An arginine on a helix of ribonuclease VapC is the landmark of this site, with a long, positively charged side chain that offers both polar and nonpolar contacts. Around it, helices and loops present a mix of leucines, tyrosines and polar residues. The binder is a nanobody. All structures and changes in binding described here come from computation, and none has been measured.

Target sequence: MIVVDTNTIAYLYLNSEKSAQAERLLQHEPHWLAPTLWKSEFRNVLALYLRKNLLTLDDALRIVRQAEALLQQNEYEVSSVQVLQLVAASDCSAYDCEFVALAKLRHIPLITADRKVLQAFPGIARSIEDFLG

Starting nanobody: EVQLVESGGRLVRTGGSLRLSCAASGLTSSGFIMSWFRQAPGKEREVVADILSGSGVTWHADFVKGRFTISRDNAKNTVYLQMNSLKPEDTAVYYCARLEVSSFSAETHWGQGTQVTVSS

This is the structural model for those sequences.
Amino acid sequence: MIVVDTNTIAYLYLNSEKSAQAERLLQHEPHWLAPTLWKSEFRNVLALYLRKNLLTLDDALRIVRQAEALLQQNEYEVSSVQVLQLVAASDCSAYDCEFVALAKLRHIPLITADRKVLQAFPGIARSIEDFLG
Amino acid sequence: EVQLVESGGRLVRTGGSLRLSCAASGLTSSGFIMSWFRQAPGKEREVVADILSGSGVTWHADFVKGRFTISRDNAKNTVYLQMNSLKPEDTAVYYCARLEVSSFSAETHWGQGTQVTVSS
Repeated sequence: MIVVDTNTIAYLYLNSEKSAQAERLLQHEPHWLAPTLWKSEFRNVLALYLRKNLLTLDDALRIVRQAEALLQQNEYEVSSVQVLQLVAASDCSAYDCEFVALAKLRHIPLITADRKVLQAFPGIARSIEDFLG
Repeated sequence: EVQLVESGGRLVRTGGSLRLSCAASGLTSSGFIMSWFRQAPGKEREVVADILSGSGVTWHADFVKGRFTISRDNAKNTVYLQMNSLKPEDTAVYYCARLEVSSFSAETHWGQGTQVTVSS
């Protein structure tokens, strides 16, 4: 099991240079966890595509439906105490620290391409490349 | 270019079963959803089921849940729709579709469709 950030989920549906890595990650480790915040962040990503007329509403609904099915029953609340303790110990945002808090609580890695998170929490966060070996 | 070819549509009796196939060629890499849609005469096209490339995570519309199953054979680049407990209201042209989204566009590729007819 691994925790993934919202961008890693997005790489599966919104093609980028990291999409091939995200697919390999999913094939290697199919059990992805995230804090419930991921849904709000993912909706905001899709909102940007809608505002730029890069997606129709129907296509955005297909994407969000699939992403929610992927994370079904693997979404968790995180405690404000744990999040704010991580914020106080780093320069990372509260949003980033939700993902770190879940990974720390579950004793599993956070897989992320975010360099600030990787630098701030090297015992918890790993890159996709590093995790795949 | 992406090409999608559906097959397997035919006449079946109510309560029967049928398996549709969608053979894909010209596929590019990751980040796409394969779907089955259907369109009955005089009705709008509606999504039946979809499947994420790579993982095989599926979604099914409520009106087919428990009766239809989408699946994929990655070695053959083929997506299937297993249709059980068929009803006359399932009569439609069934389309395979592929959604691919990039930072600058979203493209849906459609097959030509295959007719399913369910008789009483």

Residues are numbered sequentially along each chain, without an antibody numbering scheme. Each variant is made from, and compared with, the best design so far, called the incumbent. All replacements are in the nanobody.

## S30T and L99Y

Pairing S30T in CDR1 with L99Y in CDR3 is expected to hurt. In the starting design, the Ser30 backbone hydrogen-bonds to target Asn15, and Leu99 rests against target Asp59, Arg62 and Ile63. The variant cannot be placed reliably on VapC. Tyrosine may fit poorly in the leucine's space, but either replacement could be responsible.

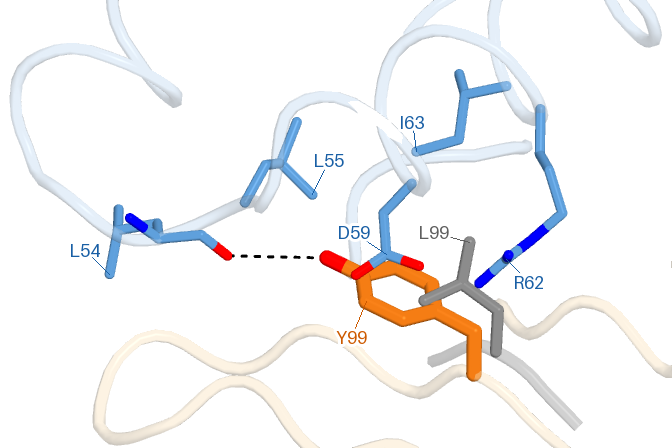
L99Y near target Asp59, Arg62 and Ile63, with the old side chain gray, the new one orange and target residues blue. The close-ups each come from a single predicted structure, whose polar contacts are dashed; the discussion ignores those that don't recur across predictions.

## V101A and S102H

With V101A and S102H in CDR3, predicted binding is weaker. Val101 nestles among target Leu14, Tyr49 and Leu55 and bonds through its backbone to Asn15, while the binder's Ser102 is peripheral. No dependable structure results, though alanine plausibly leaves that hydrophobic patch underfilled.

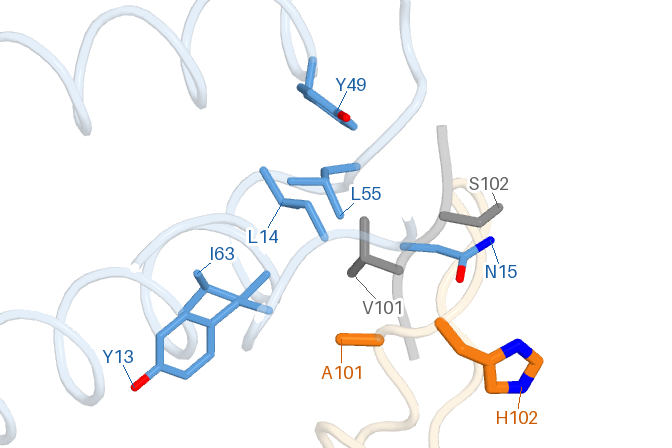
V101A and S102H beside target Leu14, Asn15, Tyr49 and Leu55.

## S105G

S105G in CDR3 raises predicted affinity and is carried forward. Both serine and glycine only graze target Leu54, so local contacts do not explain the gain. Elsewhere, binder Asp50 gains a salt bridge to target Arg62, and binder Val101 loses one hydrogen bond to target Asn15. Glycine may let the loop settle differently.

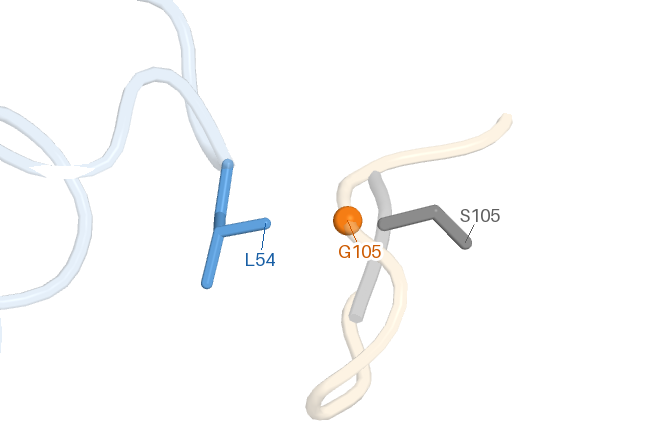
S105G next to target Leu54.

## I33L and L99H

Predicted binding is much weaker with I33L in CDR1 and L99H. Ile33 lies against target Tyr13, Ile63 and Gln66, and binder Leu99 shares the Ile63 contact. The new arrangement is uncertain, but reshaping one side chain and making the other polar could disrupt this nonpolar cluster.

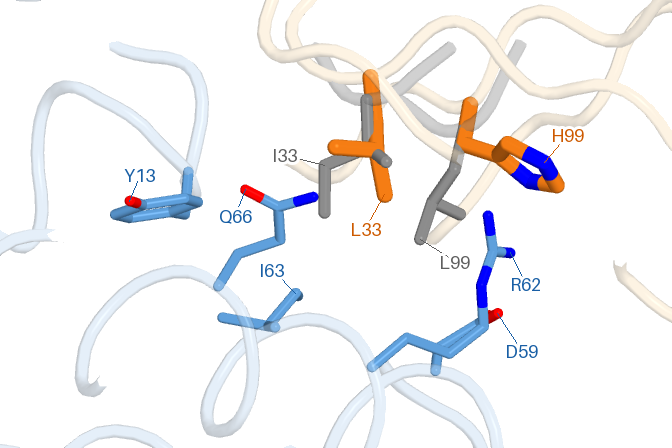
I33L and L99H with target Tyr13, Asp59, Arg62, Ile63 and Gln66.

## I33N and D50Q

I33N together with D50Q in CDR2 is expected to hurt badly. The incumbent's Asp50 forms salt bridges with target Arg62 and Arg65, which neutral glutamine cannot do, and asparagine is a poor substitute for hydrophobic Ile33. Both explanations are inferences, since the variant has no trustworthy pose.

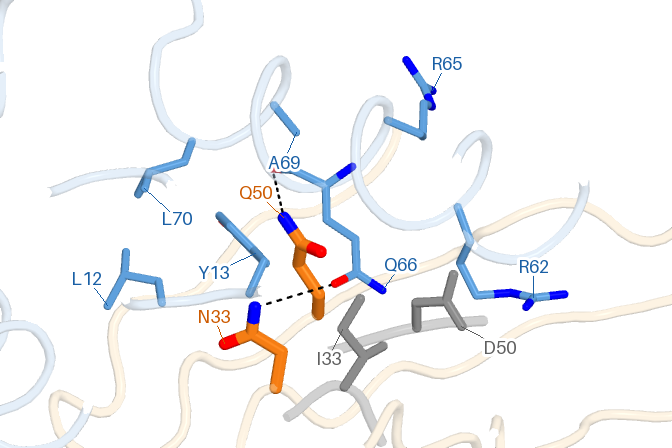
I33N and D50Q near target Tyr13, Arg62, Arg65 and Gln66.

## F32Y

F32Y in CDR1 leaves predicted affinity about the same, and the incumbent stays. Either ring only brushes target Leu12, so the added hydroxyl appears to have little to engage.

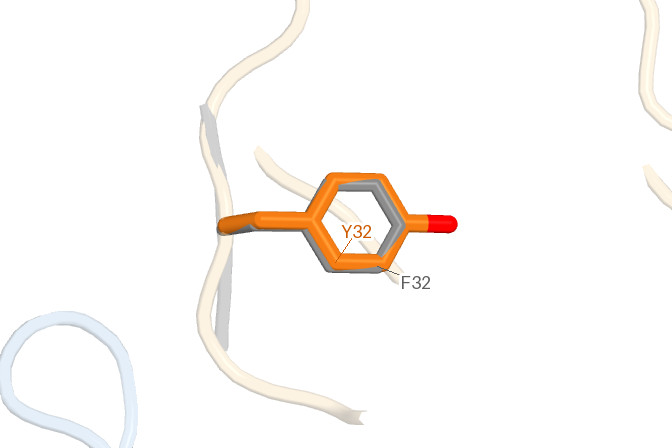
F32Y, with no target residue close enough to be drawn.

## G105D and A106S

Predicted affinity is lower with G105D and A106S in CDR3. Position 105 remains at the fringe of target Leu54. Ala106 makes a backbone-to-backbone hydrogen bond with that leucine and leans on target Leu55, whereas Ser106 here bonds through its side chain and loses the packing. That trade may be the cost, although the aspartate could also contribute.

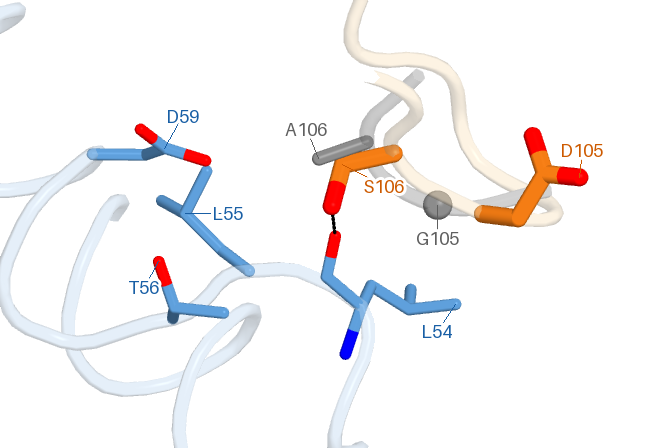
A106S and G105D beside target Leu54, Leu55, Thr56 and Asp59.

## L99I and S103P

Combining L99I and S103P in CDR3 sharply weakens predicted binding. Leu99 sits against the target helix bearing Arg62, while binder Ser103 only skims the surface. The model offers no reliable replacement contacts. Isoleucine's branching near the backbone might spoil the fit, or proline might distort the loop.

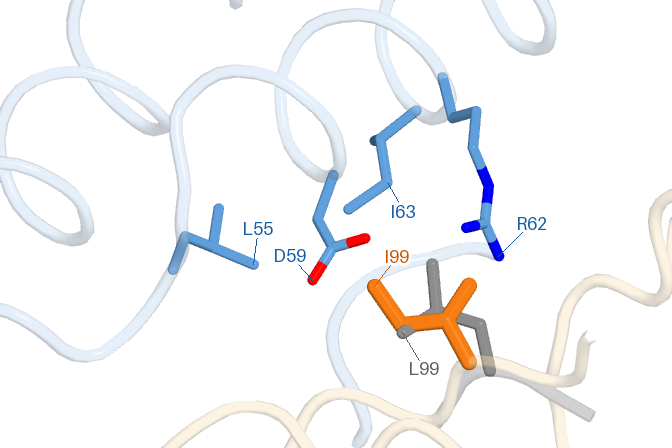
L99I among target Leu55, Asp59, Arg62 and Ile63.

## V101I

V101I alone makes predicted affinity much lower. Valine fits against target Leu14, Tyr49 and Leu55 while pairing its backbone with that of Asn15. With one more carbon, the complex is no longer modelled with confidence, which suggests a tightly limited space.

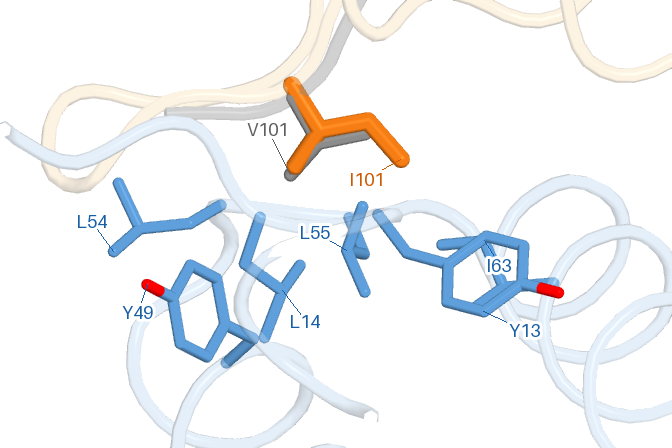
V101I among target Tyr13, Leu14, Tyr49 and Leu55.

## G31V and G105D

G31V in CDR1 with G105D makes little difference to predicted binding, and neither is kept. Gly31 has only glancing contacts, while Val31 meets target Leu12, Tyr13, Asn15, Ser19 and Glu23. The backbones of binder residues 31 and 101 gain hydrogen bonds to target Asn15, but binder Asp50 loses its bridge to target Arg62. Position 105 stays marginal, and the gains and losses may cancel.

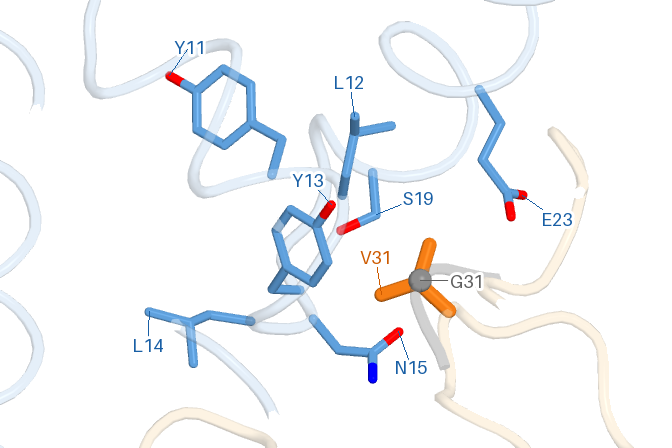
G31V with target Leu12, Tyr13, Asn15, Ser19 and Glu23.

## W59E and G105I

W59E in CDR2 plus G105I is expected to hurt greatly. Trp59 lies against target Arg65, while Gly105 hardly reaches the target. Glutamate could in principle pair with the arginine, but no credible pose emerges. Losing the broad aromatic face may matter, as may adding bulk at 105.

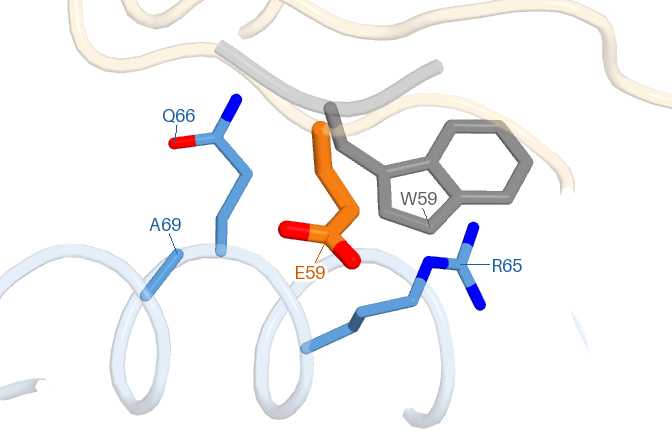
W59E near target Arg65, Gln66 and Ala69.

## S102T and G105M

The variant carrying S102T and G105M has weaker predicted binding. Position 102 still just skirts target Asn15 and Tyr49, as 105 does Leu54. Binder Asp50 even gains packing and a backbone hydrogen bond with target Gln66, so the contacts leave the decline unexplained.

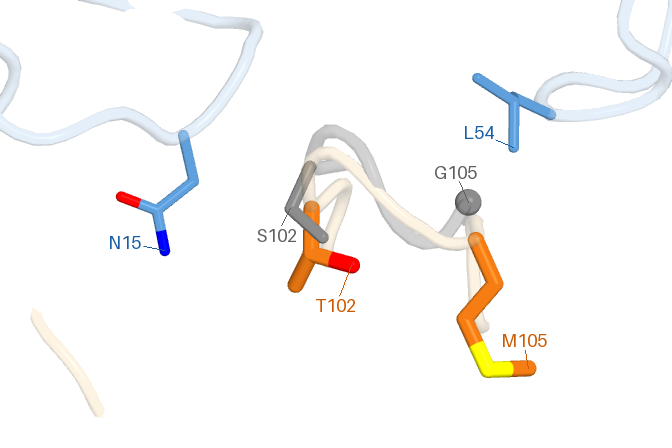
S102T and G105M beside target Asn15 and Leu54.

## F32Y and S55A

Predicted affinity is higher when F32Y is joined by S55A in CDR2, and both enter the incumbent. Residue 55 touches target Leu26 before and after, and binder Asp50 adds packing and a backbone hydrogen bond with target Gln66. Since F32Y alone is neutral, S55A probably drives the gain, perhaps because a hydroxyl is poorly suited to a leucine neighbour.

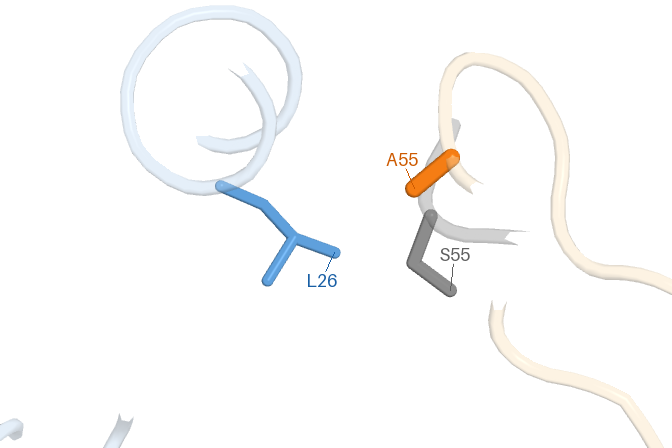
S55A next to target Leu26.

## S35W and V57N

S35W in CDR1 and V57N in CDR2 give far weaker predicted binding. Trp35 trades serine's hydrogen bond to target Arg62 for packing, and binder Phe37 and Leu99 lose their contact with that arginine, possibly through crowding. Asn57 adds hydrogen bonds to target Gln66 and still meets Leu70, but gives up Ala69. The extra polar contacts apparently fail to compensate.

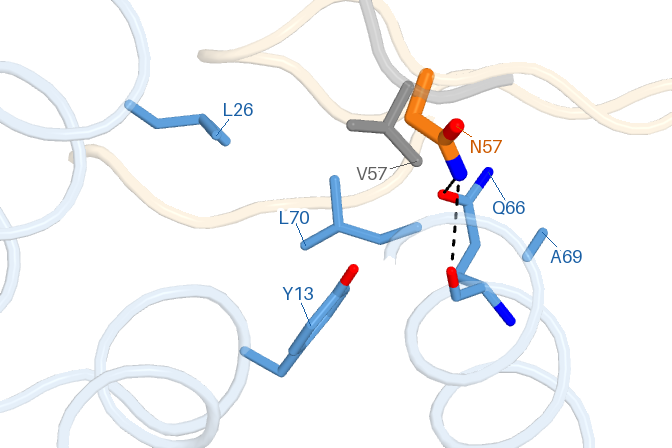
V57N with target Gln66, Ala69 and Leu70.

## T58N and G105F

T58N in CDR2 combined with G105F is expected to hurt. Position 58 stays barely within reach of target Gln66 and Ala69, and 105 of Leu54. Binder Ala106, however, loses its backbone bond to target Leu54, perhaps because the adjacent phenylalanine shifts the loop.

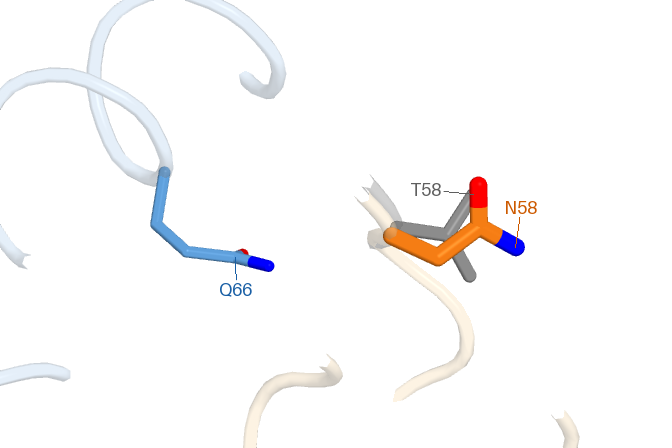
T58N near target Gln66.

## A55G and A106S

With A55G and A106S, predicted binding is stronger, and both are kept. Gly55 retains little contact with target Leu26. Ser106 preserves the backbone bond to target Leu54 and adds packing on Leu55, which the incumbent's alanine lacks. Binder Val101 also reaches target Ile63, although binder Gly54 and Glu100 lose hydrogen bonds to target Gln27 and Asn15, respectively. Better seating of CDR3 is plausible, but neither replacement can be credited alone.

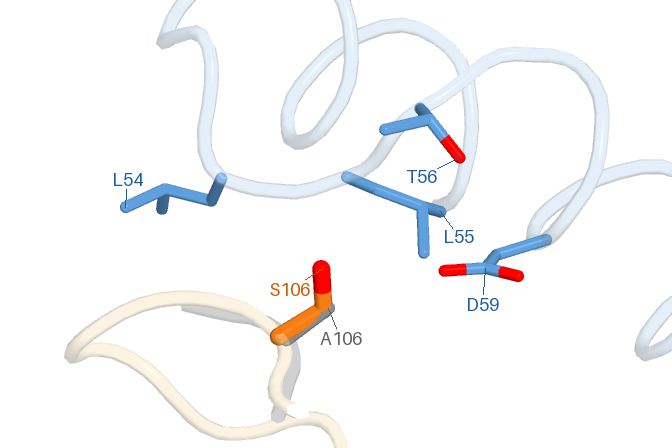
A106S beside target Leu54, Leu55, Thr56 and Asp59.

## I33F and S103V

I33F with S103V lowers predicted affinity, so the incumbent stands. Phe33 keeps target Ile63 but exchanges Tyr13 and Gln66 for Arg62, while position 103 remains peripheral. Binder Leu99 loses target Arg62, and binder Val57 loses its bond to target Gln66 and its packing on Ala69. The larger ring may be displacing its neighbours.

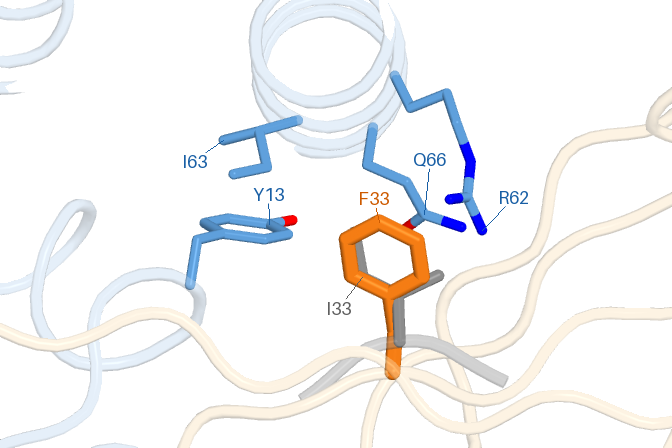
I33F among target Tyr13, Arg62, Ile63 and Gln66.

## The resulting design

The best design overall carries F32Y, S55G, S105G and A106S. Its predicted binding is much stronger than that of the start, and its interface is modelled with moderate confidence.

Final nanobody: EVQLVESGGRLVRTGGSLRLSCAASGLTSSGYIMSWFRQAPGKEREVVADILSGGGVTWHADFVKGRFTISRDNAKNTVYLQMNSLKPEDTAVYYCARLEVSSFGSETHWGQGTQVTVSS

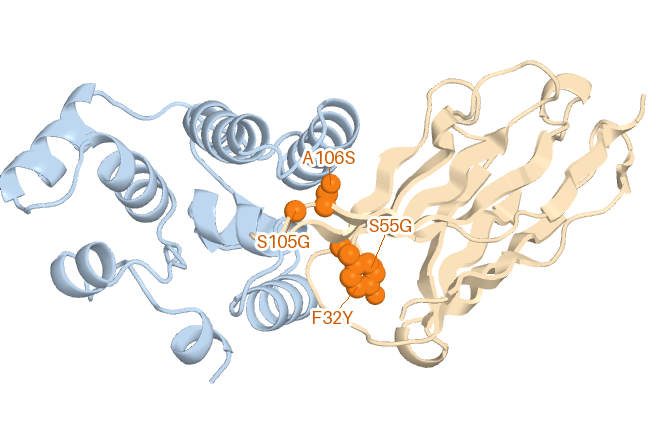
The whole final complex, with VapC pale blue, the nanobody pale orange and side chains that differ from the start as orange spheres.

The predictions favor a closely fitted hydrophobic centre on the binder: Ile33 against target Tyr13 and Ile63, Leu99 against target Arg62 and Ile63, and Val101 among target Leu14, Tyr49 and Leu55. Every variant altering these three fares worse, though only V101I isolates one. Binder Leu52 and Val57 extend the nonpolar surface.

The target's arginines appear to want mixed partners: the binder's small, polar Ser35 and aromatic framework residue Phe37 for Arg62, and its acidic Asp50 and aromatic Trp59 for Arg65. Backbone hydrogen bonds tie binder residues 30 and 101 to target Asn15, and 106 to target Leu54. At the edges, the predictions favor small residues at binder positions 55, 105 and 106. They argue against bulk at 35 or 105, removing the charge at 50 or the ring at 59, and even conservative reshaping of the hydrophobic centre.